Sequence variants of a minibinder against a phage gp6-like head-tail connector protein

The target was a phage gp6-like head-tail connector protein from Bacillota, or possibly one domain of it. Its binding site was a mostly helical surface with hydrophobic, polar and charged side chains.

Target sequence: MEDALILEKVKTALGVTGTYQDGTISFYIDEAKAYLKSAGIDQRVINSPASFGVIARGVADLWNYGSGSGQLSPYFKERAMQLSFEKGDGDV

Starting design, a 63-residue minibinder: MSPRNRARRRVLLRIIREEETGPDRDSPESKAVVRLSKLAVRAIEAGDEALAKEYVNALFEAR

Folding the sequences together gives this model.
């Protein structure tokens, strides 16, 4: 499942080790993915490497390095809109 | 309107609402985001996806 791959990528981007935060980070990954879907991004793009950087930024915004008081930044939302116009590998 | 464009429009309207009601709503940056988002919505409603993409790219640059 792509969820395990994106979780590993996000943990690496955030510098998180171990499994105790997996539930929290997975929750934020789900929030970021839901936003991308609501922005019109194809599920295939969301599940692809093209979205990993945007998802990781969304998680960083929400997690705010452990404070839990973060919010999706305007930057994340604007990047999500940009990504919504990108074609997947099979598009064109 | 396609389901994808309907979703894009919905998110852009949310961006507008959040910027217009947020604490920084009077800043030049927030106003630019609102203006560009409204232009992108109108382009989507007109079916001009290329123009909508241009406004969204400008949106990223405004912030």
């Amino acid at each position: 499942m792509e969820d395990a791959l994106i979780l590993e990528k996000v943990k690496t981007a955030l510098g998180v080790t171990g499994t105790y935060q997996d539930g929290t980070i997975s929750f934020y990954i789900d929030e970021a993915k839901a936003y991308l879907k609501s922005a019109g991004i194809d599920q295939r793009v969301i599940n692809s490497p093209a979205s990993f950087g945007v998802i990781a930024r969304g998680v960083a915004d929400l997690w705010n390095y452990g404070s839990g008081s973060g919010q999706l930044s305007p930057y994340f939302k604007e990047r999500a809109m940009q990504l919504s116009f990108e074609k997947g590998d099979g598009d064109v | 309107m396609s389901p994808r464009n309907r979703a894009r429009r919905r998110v852009l309207l949310r961006i507008i609402r959040e910027e217009e009601t947020g604490p920084d709503r009077d800043s030049p940056e927030s106003k630019a985001v609102v203006r560009l988002s409204k232009l992108a919505v109108r382009a989507i409603e007109a079916g001009d996806e290329a123009l909508a993409k241009e406004y969204v790219n400008a949106l990223f640059e405004a912030r």

All structures were predicted, and all binding outcomes were computed from their interfaces rather than measured.

In the starting complex, the binder's first helix laid R8, V11 and L12 against target M81, while binder E18 formed a salt bridge with target K77. On the binder's third helix, E49, A52, K53 and V56 surrounded target F85. Its C-terminal loop reached target P74, Y75, E78, R79 and Q82. Each step was built on and compared with the baseline, the best design up to that point, and mutations were carried forward only where stated.

1. A62G was expected to reduce affinity. Binder A62, in the C-terminal loop, had no stable contact with the target, and the variant could not be placed reliably. Glycine may have changed the flexibility of the loop, but the contacts did not explain the result.

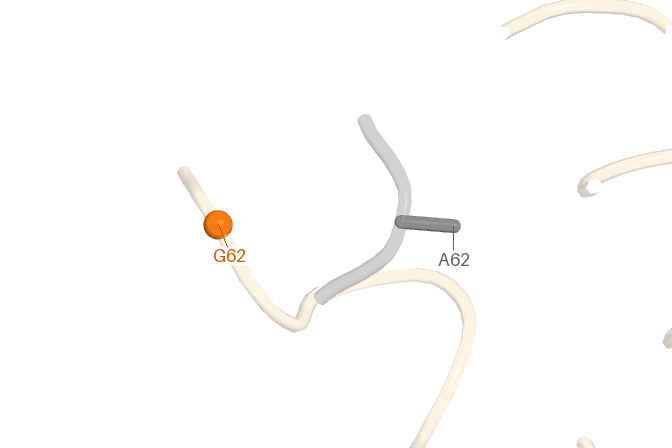
Binder mutation A62G, with no target residue near enough to draw; close-ups show the old side chain in gray, the new in orange and target residues in blue. Here and below, any dashes link polar atoms that lie close in one sampled model; a bond that most other predictions lack is treated as absent in the text.

2. With F60P, predicted affinity increased. The phenylalanine in the binder's loop had rested on target Y75, R79 and Q82, whereas proline only grazed target Y75 and E78. Target Q82 exchanged its hydrogen bond with binder N57 for one with the backbone of binder V56, and binder R4 lost its bond to the target S84 backbone. Since direct packing shrank, proline may have helped by restricting the loop's shape. F60P entered the baseline.

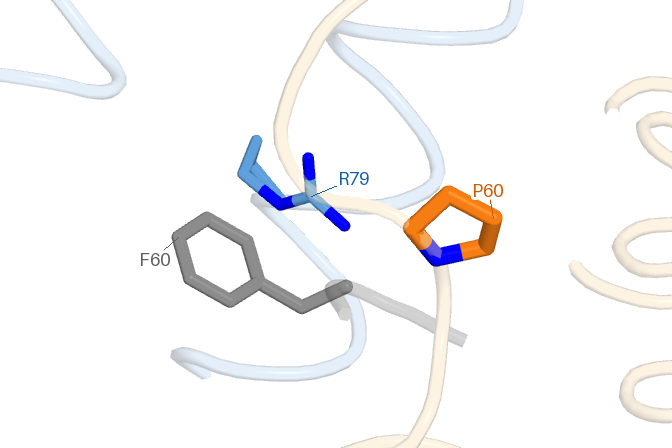
Binder mutation F60P, shown with target R79.

3. E18F+K53Y was predicted to be severely damaging. Binder E18 had paired with target K77, and binder K53 had lain against target F85; with both made aromatic, no dependable binding mode emerged. Loss of the charge pair and crowding near F85 were both plausible causes, and this step could not separate them.

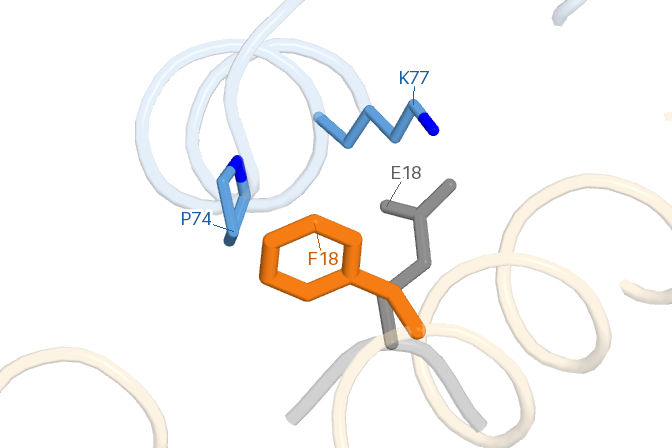
Binder mutation E18F, shown with target P74 and K77.

4. E18M+E61K made the design less likely to bind, by the model. Methionine in the first helix packed against target P74 and K77 but could not replace the salt bridge. In the loop, binder position 61 lost its backbone hydrogen bond to target Y75. New packing of binder R14 on target K77 and binder P60 on target Q82 apparently did not make up for the lost polar contacts.

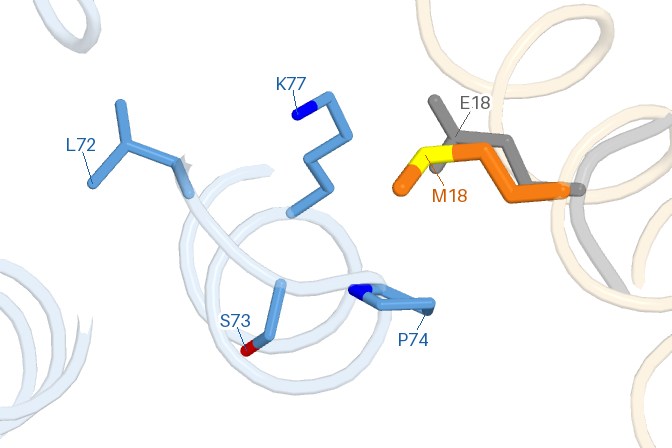
Binder mutation E18M, shown with target L72, S73, P74 and K77.

5. R8I was predicted to be tolerated, with no clear gain, and the baseline stood. Binder R8 had stretched across target M81, S84 and F85, hydrogen bonding to both the backbone and side chain of S84. Isoleucine retained only the F85 contact, and the binder shifted: its R4 reached the target F85 backbone and K87, its V11 left target A39 and M81 for G40, and its A7 left target A39. This rearrangement may have compensated for the missing arginine.

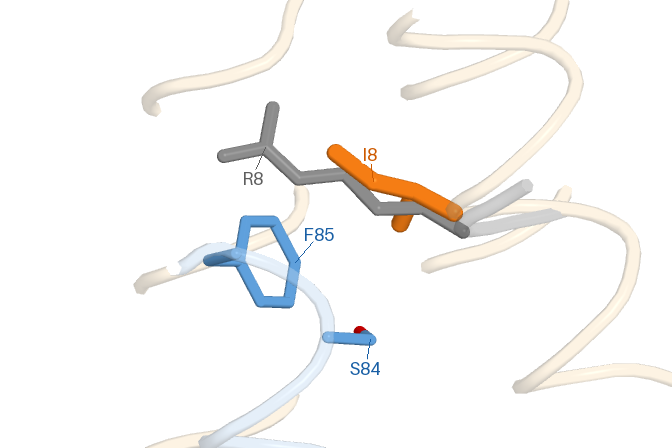
Binder mutation R8I, shown with target S84 and F85.

6. Predicted affinity decreased sharply with V11P. Binder V11 had covered a hydrophobic patch formed by target A39 and M81, and the variant had no convincing position on the target. Proline lacks the backbone amide hydrogen that a helix relies on, so it probably distorted the first helix where it crossed the site.

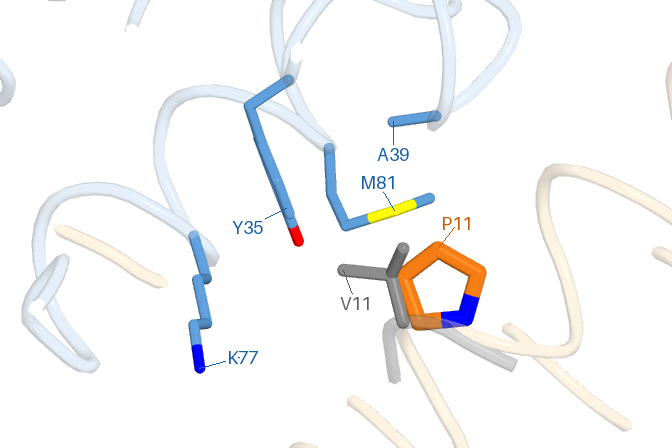
Binder mutation V11P, shown with target Y35, A39, K77 and M81.

7. A7M+R8F was expected to reduce affinity greatly. In the first helix, binder A7 had sat against target A39, beside the R8 hydrogen bonds to target S84. The variant's placement was too uncertain to assign contacts. Methionine may have been too large for the alanine's space, and phenylalanine offered no side-chain hydrogen bond donor, but neither effect was isolated.

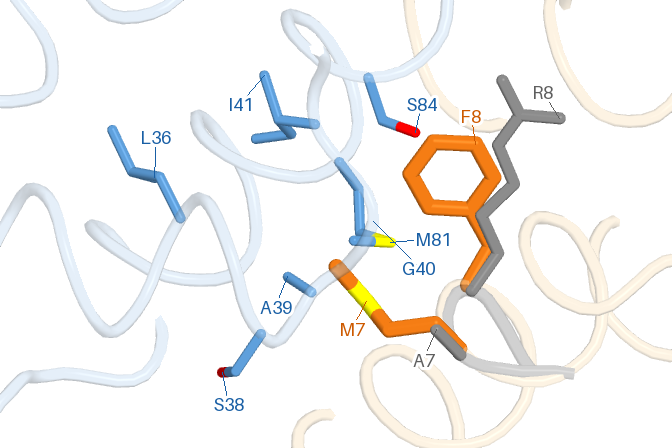
Binder mutations A7M+R8F, shown with target residues including A39, G40, M81 and S84.

8. R8H alone left the design far less likely to bind, by the model. No trustworthy complex was obtained. Although histidine can form hydrogen bonds, it is shorter than arginine and probably could not both span target M81 and F85 and bond to S84. A compensating arrangement like that of R8I did not appear.

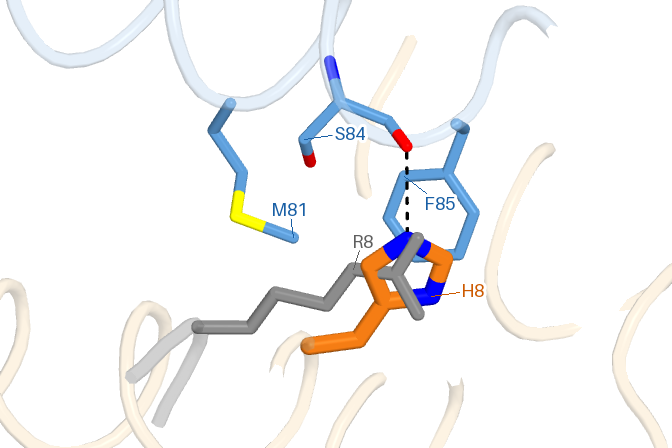
Binder mutation R8H, shown with target M81, S84 and F85.

9. L59M+R63K left predicted affinity essentially unchanged and was not retained. In the binder's loop, L59 had packed against target E78, while R63 had leaned on target Y75 and formed a salt bridge with E78. Both replacements made only glancing contacts, methionine with target E78 and Q82, and lysine with target P74 and E78. Preserving a hydrophobic side chain and a positive charge may have been sufficient.

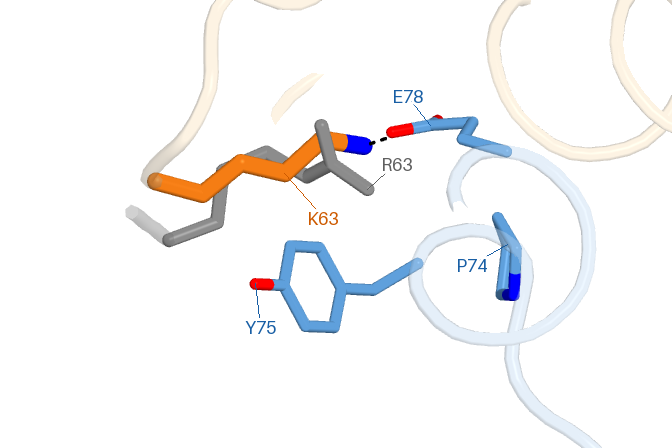
Binder mutation R63K, shown with target P74, Y75 and E78.

10. R8S was predicted to diminish binding strongly. The arginine's contacts with target M81, S84 and F85 gave way to a poorly defined complex. Serine presumably offered this first-helix position neither the reach of arginine nor the hydrophobic surface with which isoleucine had held on to F85.

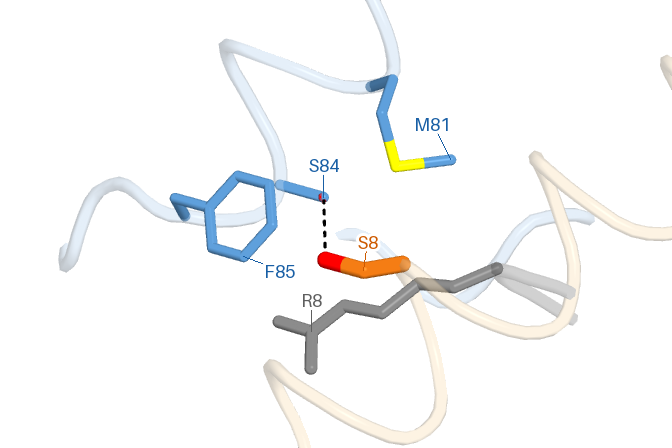
Binder mutation R8S, shown with target M81, S84 and F85.

11. V11L+A52Y brought a large decrease in predicted affinity. Binder V11 had fitted against target A39 and M81, and binder A52, in the third helix, against target F85. The variant could not be positioned with confidence. Both side chains grew, which suggested crowding of the hydrophobic center, although either mutation could have been responsible.

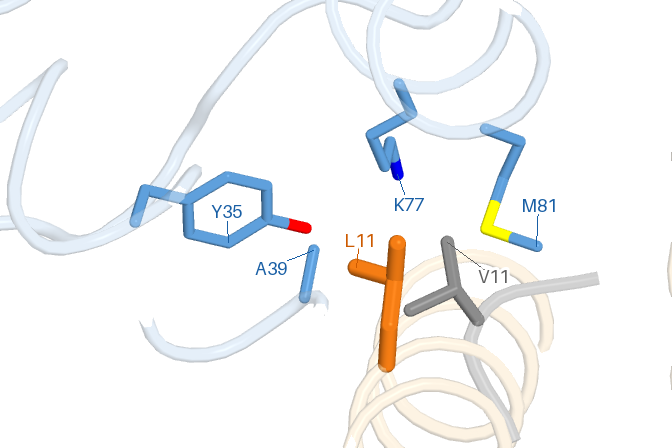
Binder mutation V11L, shown with target Y35, A39, K77 and M81.

12. K53V was predicted to be highly damaging. Binder K53 had flanked target F85, and its replacement left the binding mode unresolved. The flexible hydrocarbon stem of lysine can lie along an aromatic ring, a fit that short, branched valine, like the rigid tyrosine of step 3, may not have reproduced. Valine is also less favorable in a helix.

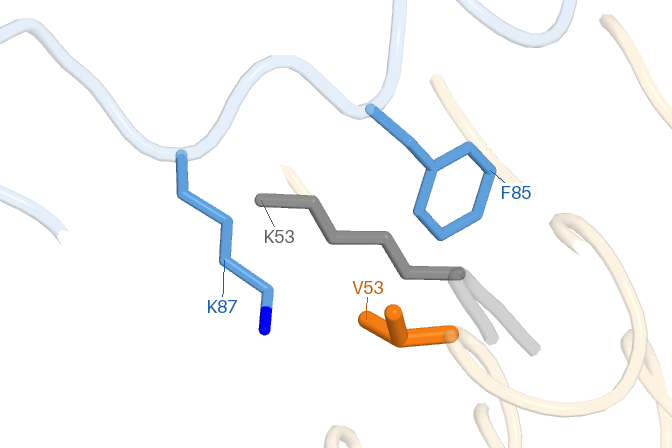
Binder mutation K53V, shown with target F85 and K87.

13. R4N+R63Y was expected to reduce affinity. Binder position 4, early in the first helix, only brushed target G40 with either residue. At the C-terminus, tyrosine kept neither the arginine's packing on target Y75 nor its salt bridge with target E78. The contacts therefore pointed toward position 63, without excluding an effect of R4N.

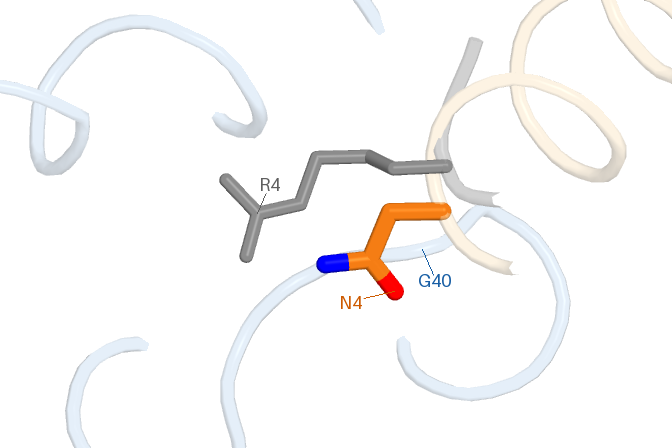
Binder mutation R4N, shown with target G40.

14. Predicted affinity decreased with V11F+I15G. Phenylalanine preserved the first helix's contacts with target A39 and M81 and added Y35, but glycine gave up the isoleucine's packing against target K77 and E78. Binder A7 and V33 also lost touch with target A39 and E78, respectively, and binder R8 lost its bond to the target S84 side chain. Added bulk at one turn and a gap at the next may have unseated the helix.

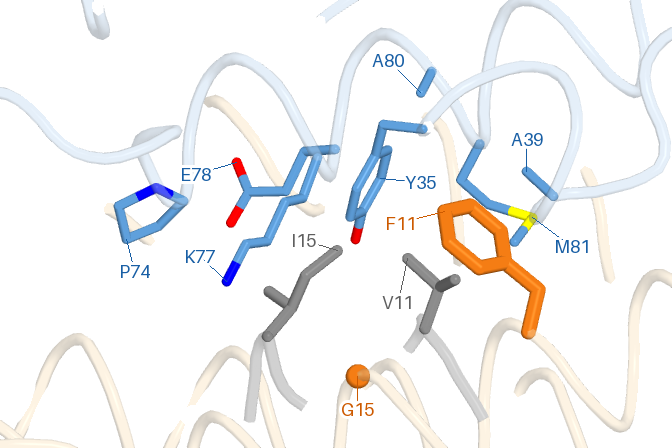
Binder mutations V11F+I15G, shown with target residues including Y35, A39, K77, E78 and M81.

15. N57H+A62G was predicted to boost binding, and both mutations joined the baseline. Binder N57, in the third helix, had lightly touched target Q82; histidine did the same and also approached target E86. Glycine brought binder position 62 into slight contact with target Y75, and binder I44, in the second helix, gained packing on target F85. These small changes offered no firm explanation. A62G had been unfavorable in step 1, but that loop lacked P60, so the gain could not be assigned to histidine alone.

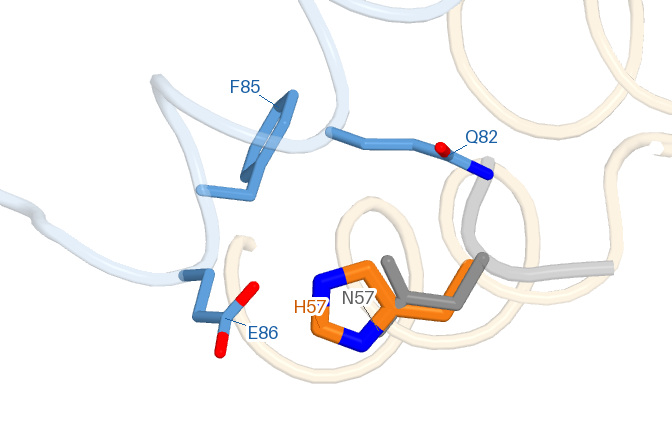
Binder mutation N57H, shown with target Q82, F85 and E86.

16. R14E was expected to enhance affinity and was carried forward. Binder R14, in the first helix, had packed against target K77, placing two positive side chains together. Glutamate instead formed a salt bridge with K77 and a hydrogen bond with target Y35. The charge reversal probably turned a repulsion into an attraction while supplying an acceptor for the tyrosine hydroxyl.

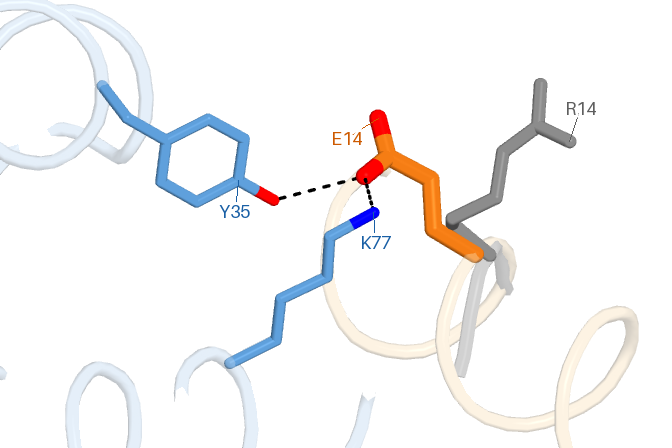
Binder mutation R14E, shown with target Y35 and K77.

17. With E49R+R63L, the design was much less likely to bind, by the model. Arginine at binder position 49 maintained packing on target F85 and added a hydrogen bond to its backbone. Leucine, however, lost the C-terminal contact with target Y75 and the salt bridge with target E78. Binder E18 also withdrew from target P74, and the binder G62 backbone no longer bonded to target Y75. Release of the loop was a plausible cause, although E49R may have contributed.

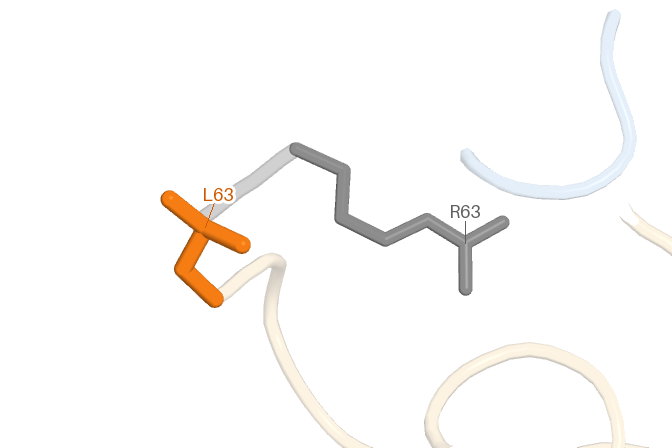
Binder mutation R63L, with no target residue near enough to draw.

18. R8L+E61I was predicted to diminish binding substantially. Leucine still lay against target M81 and F85 but made none of the arginine's hydrogen bonds to target S84. Binder R4 picked up the S84 backbone, apparently without making up the loss. In the loop, binder position 61 traded marginal contacts with target Y75 and Q82 for one with R79. The missing hydrogen bonds seemed the likelier cause, though the mutations were not tested separately.

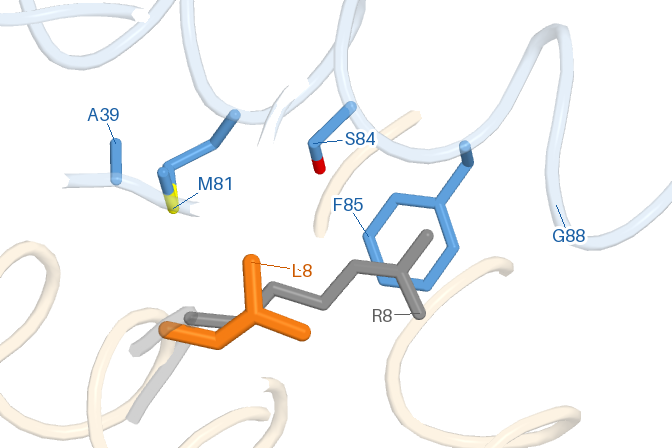
Binder mutation R8L, shown with target A39, M81, S84, F85 and G88.

19. R63W decreased predicted affinity. Tryptophan preserved the C-terminal packing on target Y75 but removed the salt bridge with target E78, while the binder L59 backbone gained a hydrogen bond to target Q82. Together with the lysine, tyrosine and leucine variants, this single mutation suggested that positive charge mattered more here than bulk.

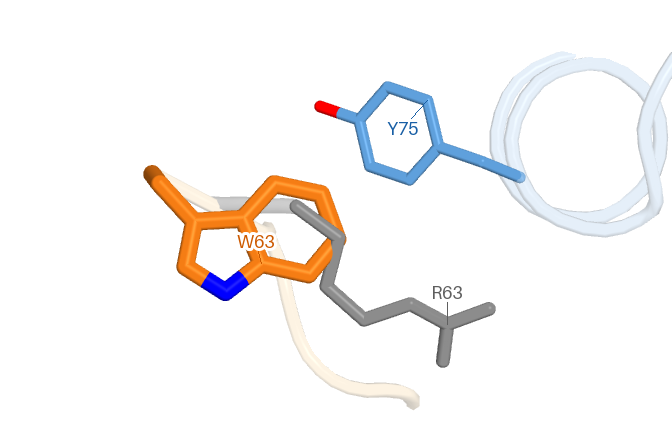
Binder mutation R63W, shown with target Y75.

The best design was that of step 16, which carried R14E+N57H+F60P+A62G. Its interface was confidently predicted, and by the model it was far more likely to bind than the starting design.

Final sequence: MSPRNRARRRVLLEIIREEETGPDRDSPESKAVVRLSKLAVRAIEAGDEALAKEYVHALPEGR

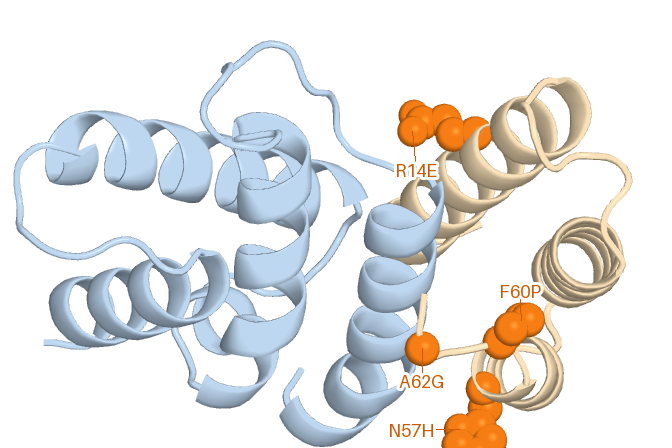
The whole final complex, with the target in pale blue, the binder in pale orange and side chains that differ from the start as orange spheres.

Overall, the predictions favored a closely fitted hydrophobic center with polar contacts around it. Binder A7, V11 and L12 covered the patch formed by target A39 and M81, while binder I44, E49, A52, K53 and V56 enclosed target F85. Arginine suited binder position 8, where it combined packing with hydrogen bonds to target S84; only isoleucine was tolerated in its place, and with a shifted binding mode. The charged part of the site favored opposite charges, with glutamates at binder positions 14 and 18 facing target K77 and a positive residue at binder position 63 facing target E78. Proline was preferred at position 60 in the binder's loop, and binder H57 and G62 were favored as a pair.

The predictions disfavored proline at binder position 11, histidine or serine at 8, valine at 53, arginine at 14 beside target K77, and loss of the positive side chain at 63. On the less certain evidence of paired mutations, they also argued against removing the binder's charge at 18, placing glycine at 15, using leucine or phenylalanine at 8, and enlarging the small residues at 7, 11 and 52.